The starting design was an antibody Fv set against a DUF5659 domain-containing protein from Bacteria candidate phyla.

Target: MQAENSDYDNGYFTSSELSLCAALITLGFPLYSLDKTNPQKAVFVFKYTPDLDKTIEEFWSKQLRIEPISFFEAQRFVKSRIYGG

Starting design: VH: EVQLQESGPSLVKPSQTLSLTCSVTGDSFTYGQGSWIRKFPGNKLEYMGYITYSGSTGYHPSLKSRISITRDTSKNQYYLQLNSVTTEDTATYYCARRYTQYWGQGTSVTVSS VL: DIVLTQSPATLSVTPGDSVSLSCRASQSVDISLHWYQQKSHESPRLLIKYVELRQSGIPSRFSGSGSGTDFTLSINSVETEDFGMYFCQQNYLDPTTFGGGTKLEIK

Numbering is sequential along each chain. HC and LC mark the binder's heavy and light chains, and other residues are the target's. All structures and mutational effects were inferred by computation, not measured.

The light chain's CDR-L2 lay against target I25, L31 and the helix bearing F77, while CDR-L3 reached Y32 and K47. The heavy chain's CDR-H3 covered L27, G28 and P30, and CDR-H1 met E58. Each mutant was built on the best design so far, the incumbent.

## Mutant 1

In HC T30D+G32A+T52V+R98K, the first three original residues grazed D51, and HC R98 rested on L27. The set was expected to weaken binding. HC V52 packed on P50 and D51 and HC K98 kept L27, but HC Y31 lost L64. These shifts did not clearly explain the decline.

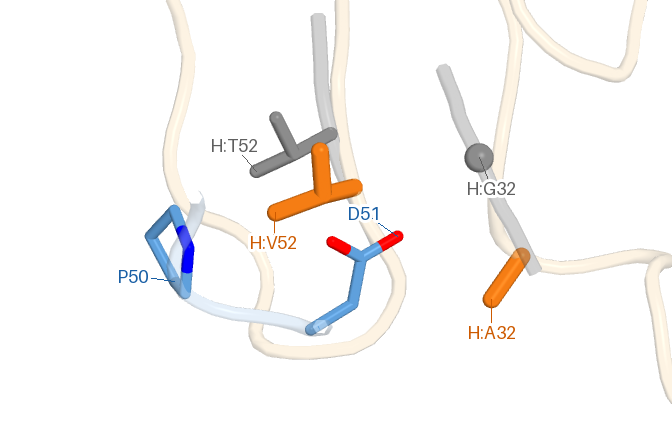
HC T52V+G32A near target P50 and D51, with old side chains gray, new ones orange and target residues blue. Throughout, dashed lines are the polar contacts of just the one model drawn; only those that persist from model to model count as bonds in the text.

## Mutant 2

HC Y31F+G32R with LC Y92D altered tyrosines hydrogen-bonded to E58 (HC) and Y32 (LC), plus a glycine near F29. The predicted interaction lost much of its strength, and no reliable pose emerged. Removing both hydroxyls while adding charges may have contributed.

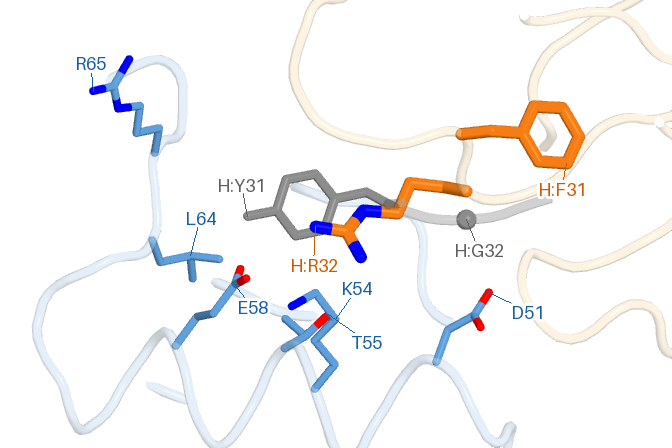
HC Y31F+G32R overlaid on the incumbent's pose, near target D51, E58 and L64.

## Mutant 3

HC Y53F with LC S32N+R54L replaced residues that brushed D51, bonded to the L31 backbone and brushed E73, respectively. Predicted binding was on par with the incumbent's, which stayed. LC N32 bonded to the backbone of L31 and Y32, suggesting that an amide could take over serine's job.

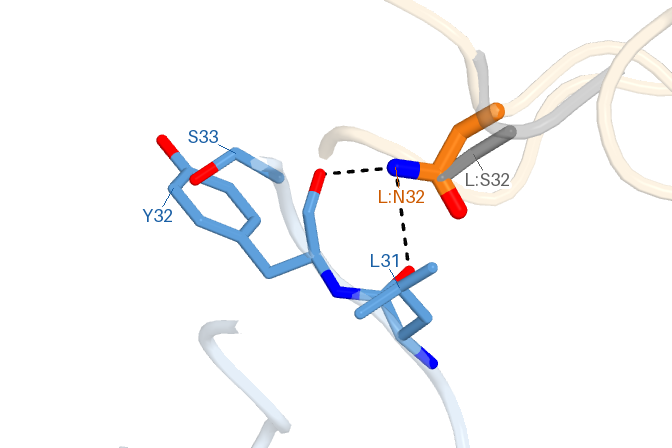
LC S32N beside target L31, Y32 and S33.

## Mutant 4

HC G32F+Y99F with LC E52K+S56D changed HC Y99, lying over G28 and P30, LC E52, salt-bridged to R81, and two marginal contacts. In modelled binding, the mutant was severely impaired. Its placement was uncertain, but a lysine facing R81 could have turned attraction into repulsion.

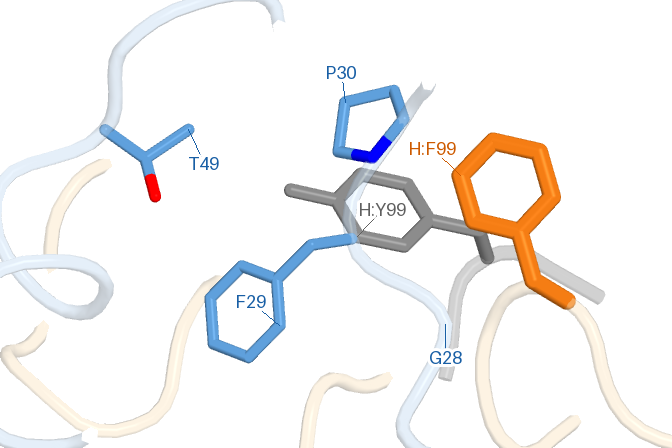
HC Y99F overlaid on the incumbent's pose, near target G28, P30 and T49.

## Mutant 5

HC T52S+Y99Q with LC Y50F+V51A changed two lightly touching residues, the HC tyrosine over G28 and P30, and LC Y50, which packed on I25, L31 and F77 and bonded to the F29 and L31 backbone. The binder was predicted to bind worse. LC F50 kept the packing but lost the hydrogen bonds, and HC Q99 only skimmed the loop. Either loss could have mattered.

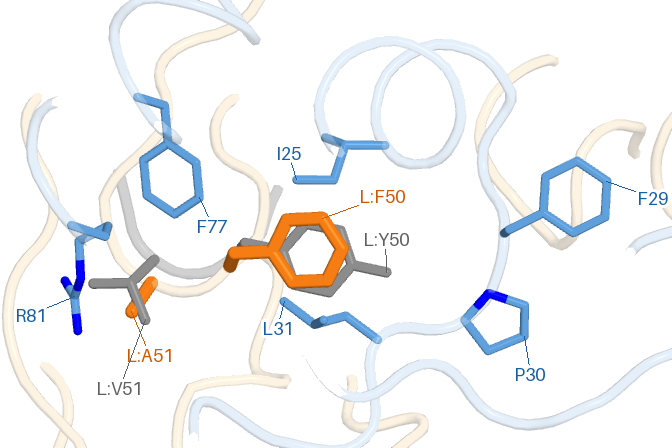
LC Y50F+V51A among target I25, F29, L31, F77 and R81.

## Mutant 6

In HC F29N+G32M+R98Q with LC Y92V, HC F29 had no lasting contact, HC G32 grazed F29 and D51, HC R98 rested on L27, and LC Y92 engaged Y32 and K47. The set was expected to improve binding and became the incumbent.

HC Q98 and LC V92 kept the packing on L27 and Y32, so neither arginine's charge nor tyrosine's hydroxyl seemed essential. New backbone bonds, from HC Q101 to T26 and LC D30 to L34, may have helped, though no mutation could be credited alone.

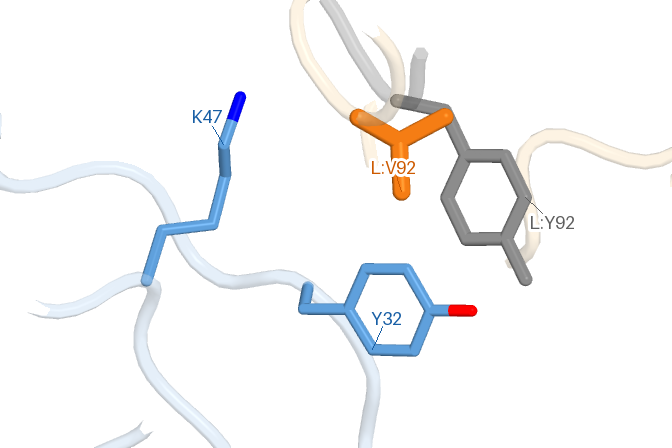
LC Y92V beside target Y32 and K47.

## Mutant 7

HC Y53L+Q98V with LC D94T replaced residues that bonded to D51 through backbone, lay on L27 and formed a salt bridge with K47, respectively. The computed interaction weakened sharply, leaving no dependable pose. Threonine could not supply the charge that paired with K47, one plausible cause.

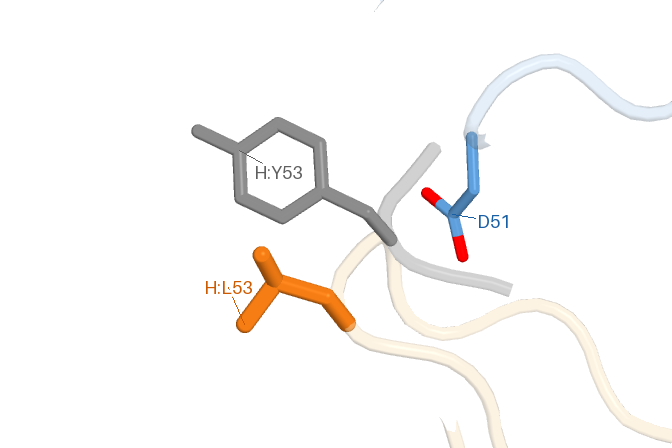
HC Y53L near target D51.

## Mutant 8

HC T52S+Y53W+S56V with LC D94I changed CDR-H2 residues around P50 and D51, along with the aspartate paired with K47. Predicted binding was far weaker than the incumbent's. HC W53 added packing on D51 and K54, but LC I94 met Y8 instead of K47. The extra packing apparently could not offset losses such as the salt bridge.

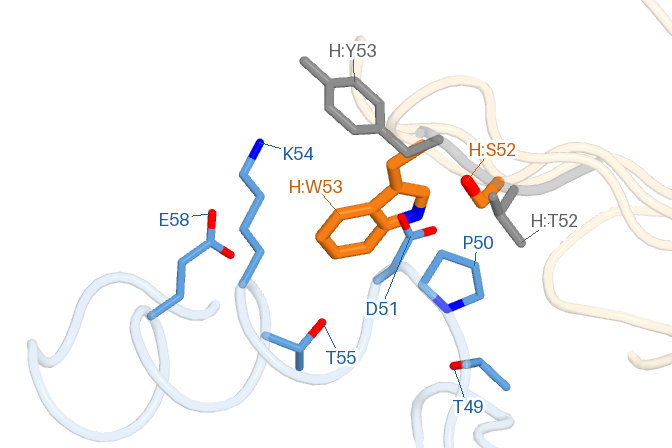
HC Y53W+T52S near target P50, D51 and K54.

## Mutant 9

HC Y99E with LC S32I+N91G replaced the ring covering G28 to P30 and bonding to T49, plus LC residues hydrogen-bonded to L31 and K47. Modelled binding was badly impaired, with no settled pose. Glutamate was probably a poor cover for that largely nonpolar loop.

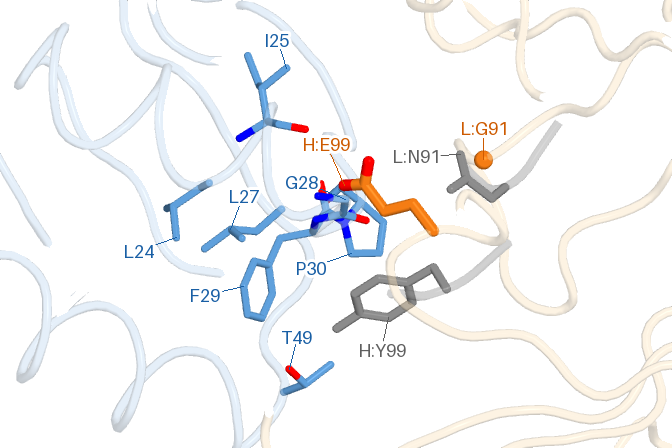
HC Y99E and LC N91G overlaid on the incumbent's pose, near target G28, F29 and P30.

## Mutant 10

HC M32F+Y99E with LC S32A+Y50F changed a methionine grazing L27 and D51, and residues bonded to T49 or the F29 and L31 backbone. The binder was predicted to bind much worse and could not be placed reliably. Stripping hydroxyls from both chains probably left target polar groups without partners.

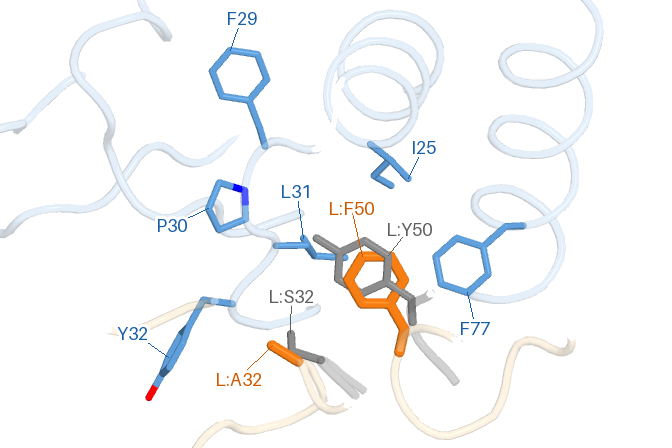
LC Y50F+S32A near target F29, L31 and Y32.

## Mutant 11

In HC S28W with LC K49Y+L53I, the serine brushed R65, the framework lysine bonded to the I25 and T26 backbone, and the leucine lay on E73, A74 and F77. The set was expected to weaken binding greatly. LC Y49 made no lasting contact, LC I53 kept only F77, and HC Q101 lost T26. Lysine's amine likely suited the carbonyls exposed at this helix end.

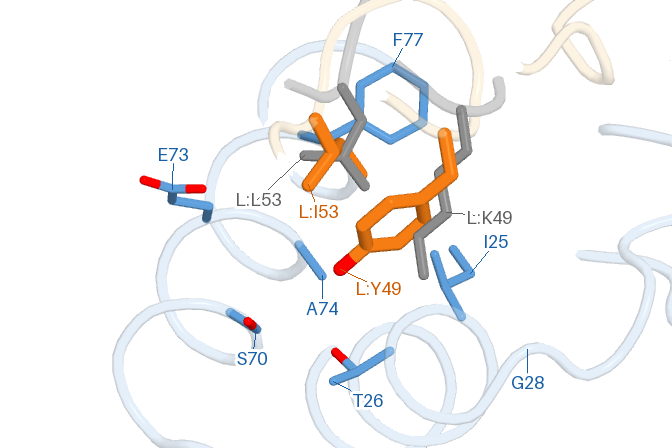
LC L53I+K49Y near target I25, T26, E73 and F77.

## Mutant 12

HC Y99W with LC D30Y+Y50W+V92N changed both tyrosines flanking the G28 to L31 loop, and LC residues on S33 and Y32. The predicted interaction fell far below the incumbent's, without a trustworthy pose. Tryptophan may have been too bulky where tyrosine had fitted.

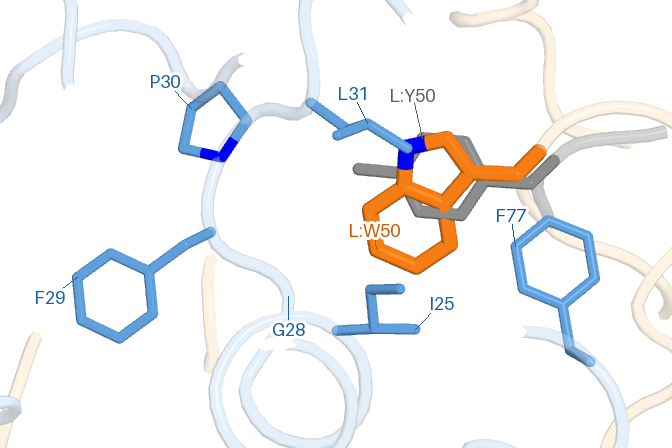
LC Y50W among target I25, F29, L31 and F77.

## Mutant 13

In HC G34S with LC I31L+S32N+E52M, the glycine had no steady contact, LC I31 and LC S32 met target L31, and LC E52 touched F77 and paired with R81. Predicted binding was stronger, making this the incumbent.

LC L31 packed on R81, LC N32 both bonded to and packed on target L31, and LC M52 kept F77. Nonpolar contact apparently could replace this salt bridge. LC S32N had appeared in a neutral set earlier, so its share was unclear.

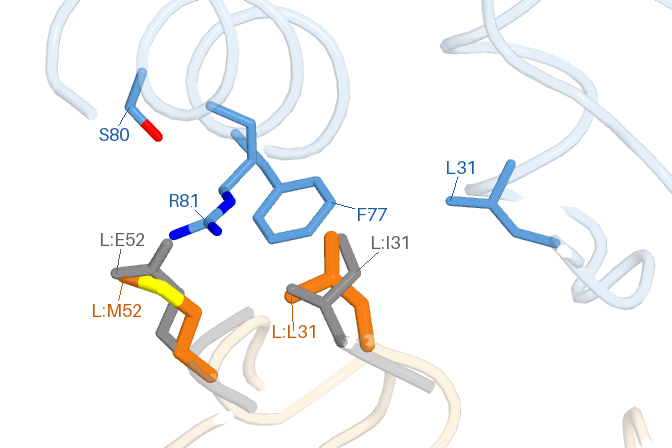
LC I31L+E52M near target L31, F77 and R81.

## Mutant 14

HC Y31R with LC N32F+K49R+L93I changed the tyrosine on K54, T55 and E58, the backbone partners of L31, I25 and T26, and a leucine grazing Y32. Computed binding was heavily impaired, and the pose was unresolved. Arginine kept LC K49's charge, but its shape, or the accompanying mutations, may have spoiled the fit.

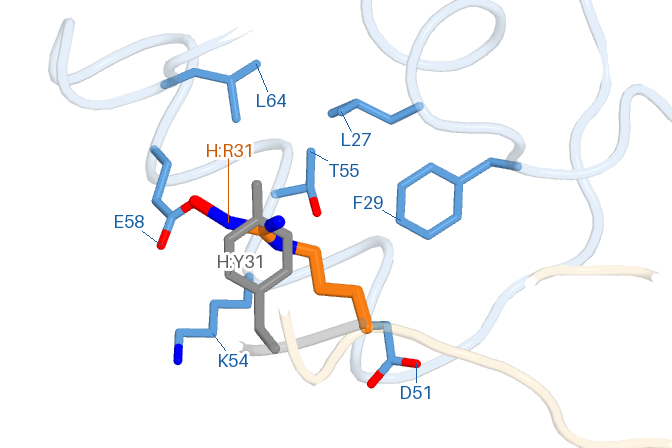
HC Y31R beside target K54, T55 and E58.

## Mutant 15

HC Y31D+M32N+S54Y with LC N32Y replaced residues contacting E58, F29, P50 and L31, respectively. The binder was predicted to bind far worse, with no credible placement. Aspartate could have repelled E58, and tyrosine may have crowded the L31 backbone.

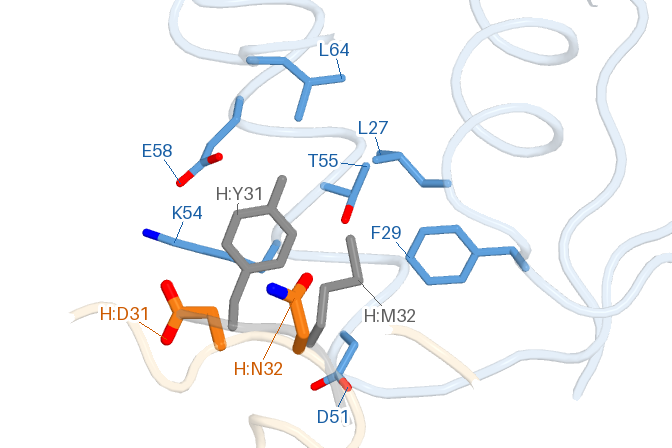
HC Y31D+M32N overlaid on the incumbent's pose, near target F29, K54 and E58.

## Mutant 16

HC Y53N with LC Y50K+R54V changed a tyrosine brushing D51, the tyrosine nestled among I25, G28, L31 and F77, and an arginine without steady contact. The set was expected to weaken binding severely. No firm pose emerged, but lysine at LC 50 would have put charge into a hydrophobic patch.

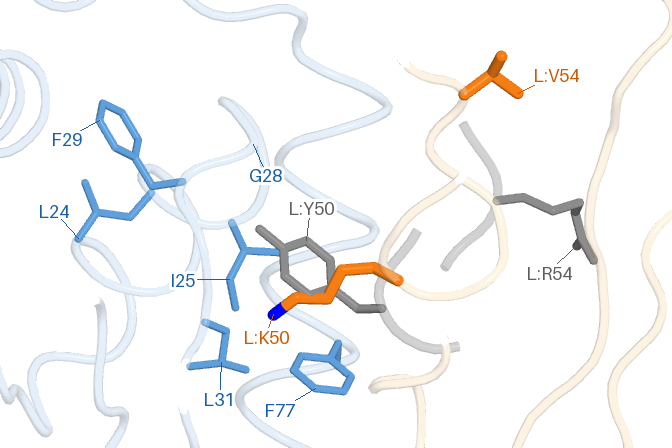
LC Y50K+R54V near target I25, L31 and F77.

## Mutant 17

HC Q33G with LC D30I+K49M+Y50R replaced residues contacting D51, S33, the I25 and T26 backbone, and the patch around F77, respectively. The modelled interaction was much weaker, and its geometry uncertain. Methionine lacked lysine's hydrogen-bond donor, while arginine probably fitted the nonpolar patch poorly.

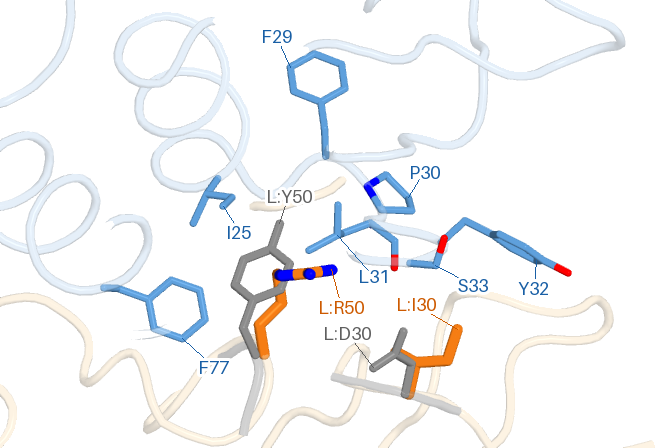
LC Y50R+D30I overlaid on the incumbent's pose, near target I25, L31, S33 and F77.

## Mutant 18

In LC V51A+L93M+T96V, only the leucine had touched the target, lightly at Y32. Predicted binding was stronger than the incumbent's, and the set was kept. LC M93 still only grazed Y32, while LC M52 gained packing on R81. The effect may have been indirect, as the contacts explained little.

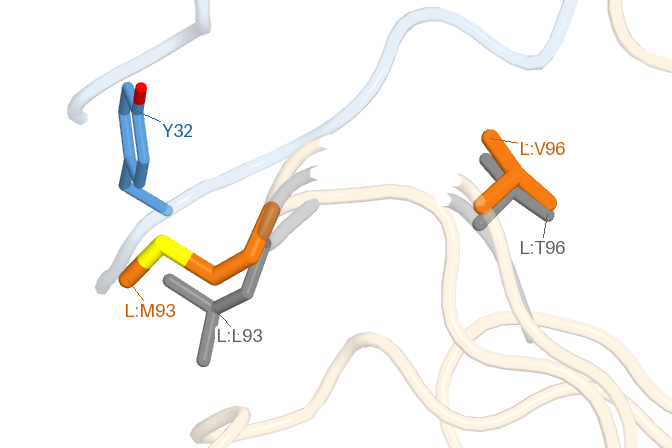
LC L93M+T96V near target Y32.

## What the target wants

The best design carried HC F29N+G32M+G34S+R98Q and LC I31L+S32N+V51A+E52M+Y92V+L93M+T96V. It was predicted to bind far better than the start, with a confidently modelled interface.

Final design: VH: EVQLQESGPSLVKPSQTLSLTCSVTGDSNTYMQSSWIRKFPGNKLEYMGYITYSGSTGYHPSLKSRISITRDTSKNQYYLQLNSVTTEDTATYYCARQYTQYWGQGTSVTVSS VL: DIVLTQSPATLSVTPGDSVSLSCRASQSVDLNLHWYQQKSHESPRLLIKYAMLRQSGIPSRFSGSGSGTDFTLSINSVETEDFGMYFCQQNVMDPVTFGGGTKLEIK

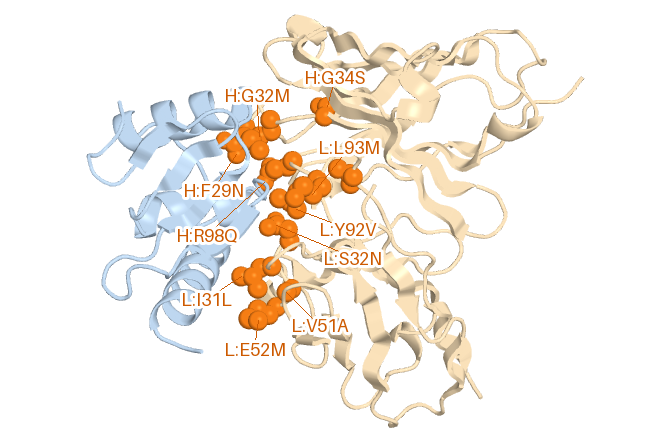
The final complex, target pale blue and binder pale orange, with changed side chains as orange spheres.

Because mutations came in groups, preferences at single positions remained inferences. The predictions favored tyrosines at LC 50 and HC 99, combining ring packing with hydrogen bonds around target G28 to L31, and another at HC 31 against E58. They favored lysine at LC 49 and glutamine at HC 101 for the backbone from I25 to L27, aspartate at LC 94 for K47, and serine or asparagine at LC 32 for the L31 backbone. Leucine and methionine at LC 31, 52 and 53 suited the F77 and R81 surface.

The predictions disfavored sets that replaced those three tyrosines, even with other aromatics, removed LC K49 or LC D94, put a ring at position 32 of either chain, or placed like charges opposite E58 or R81.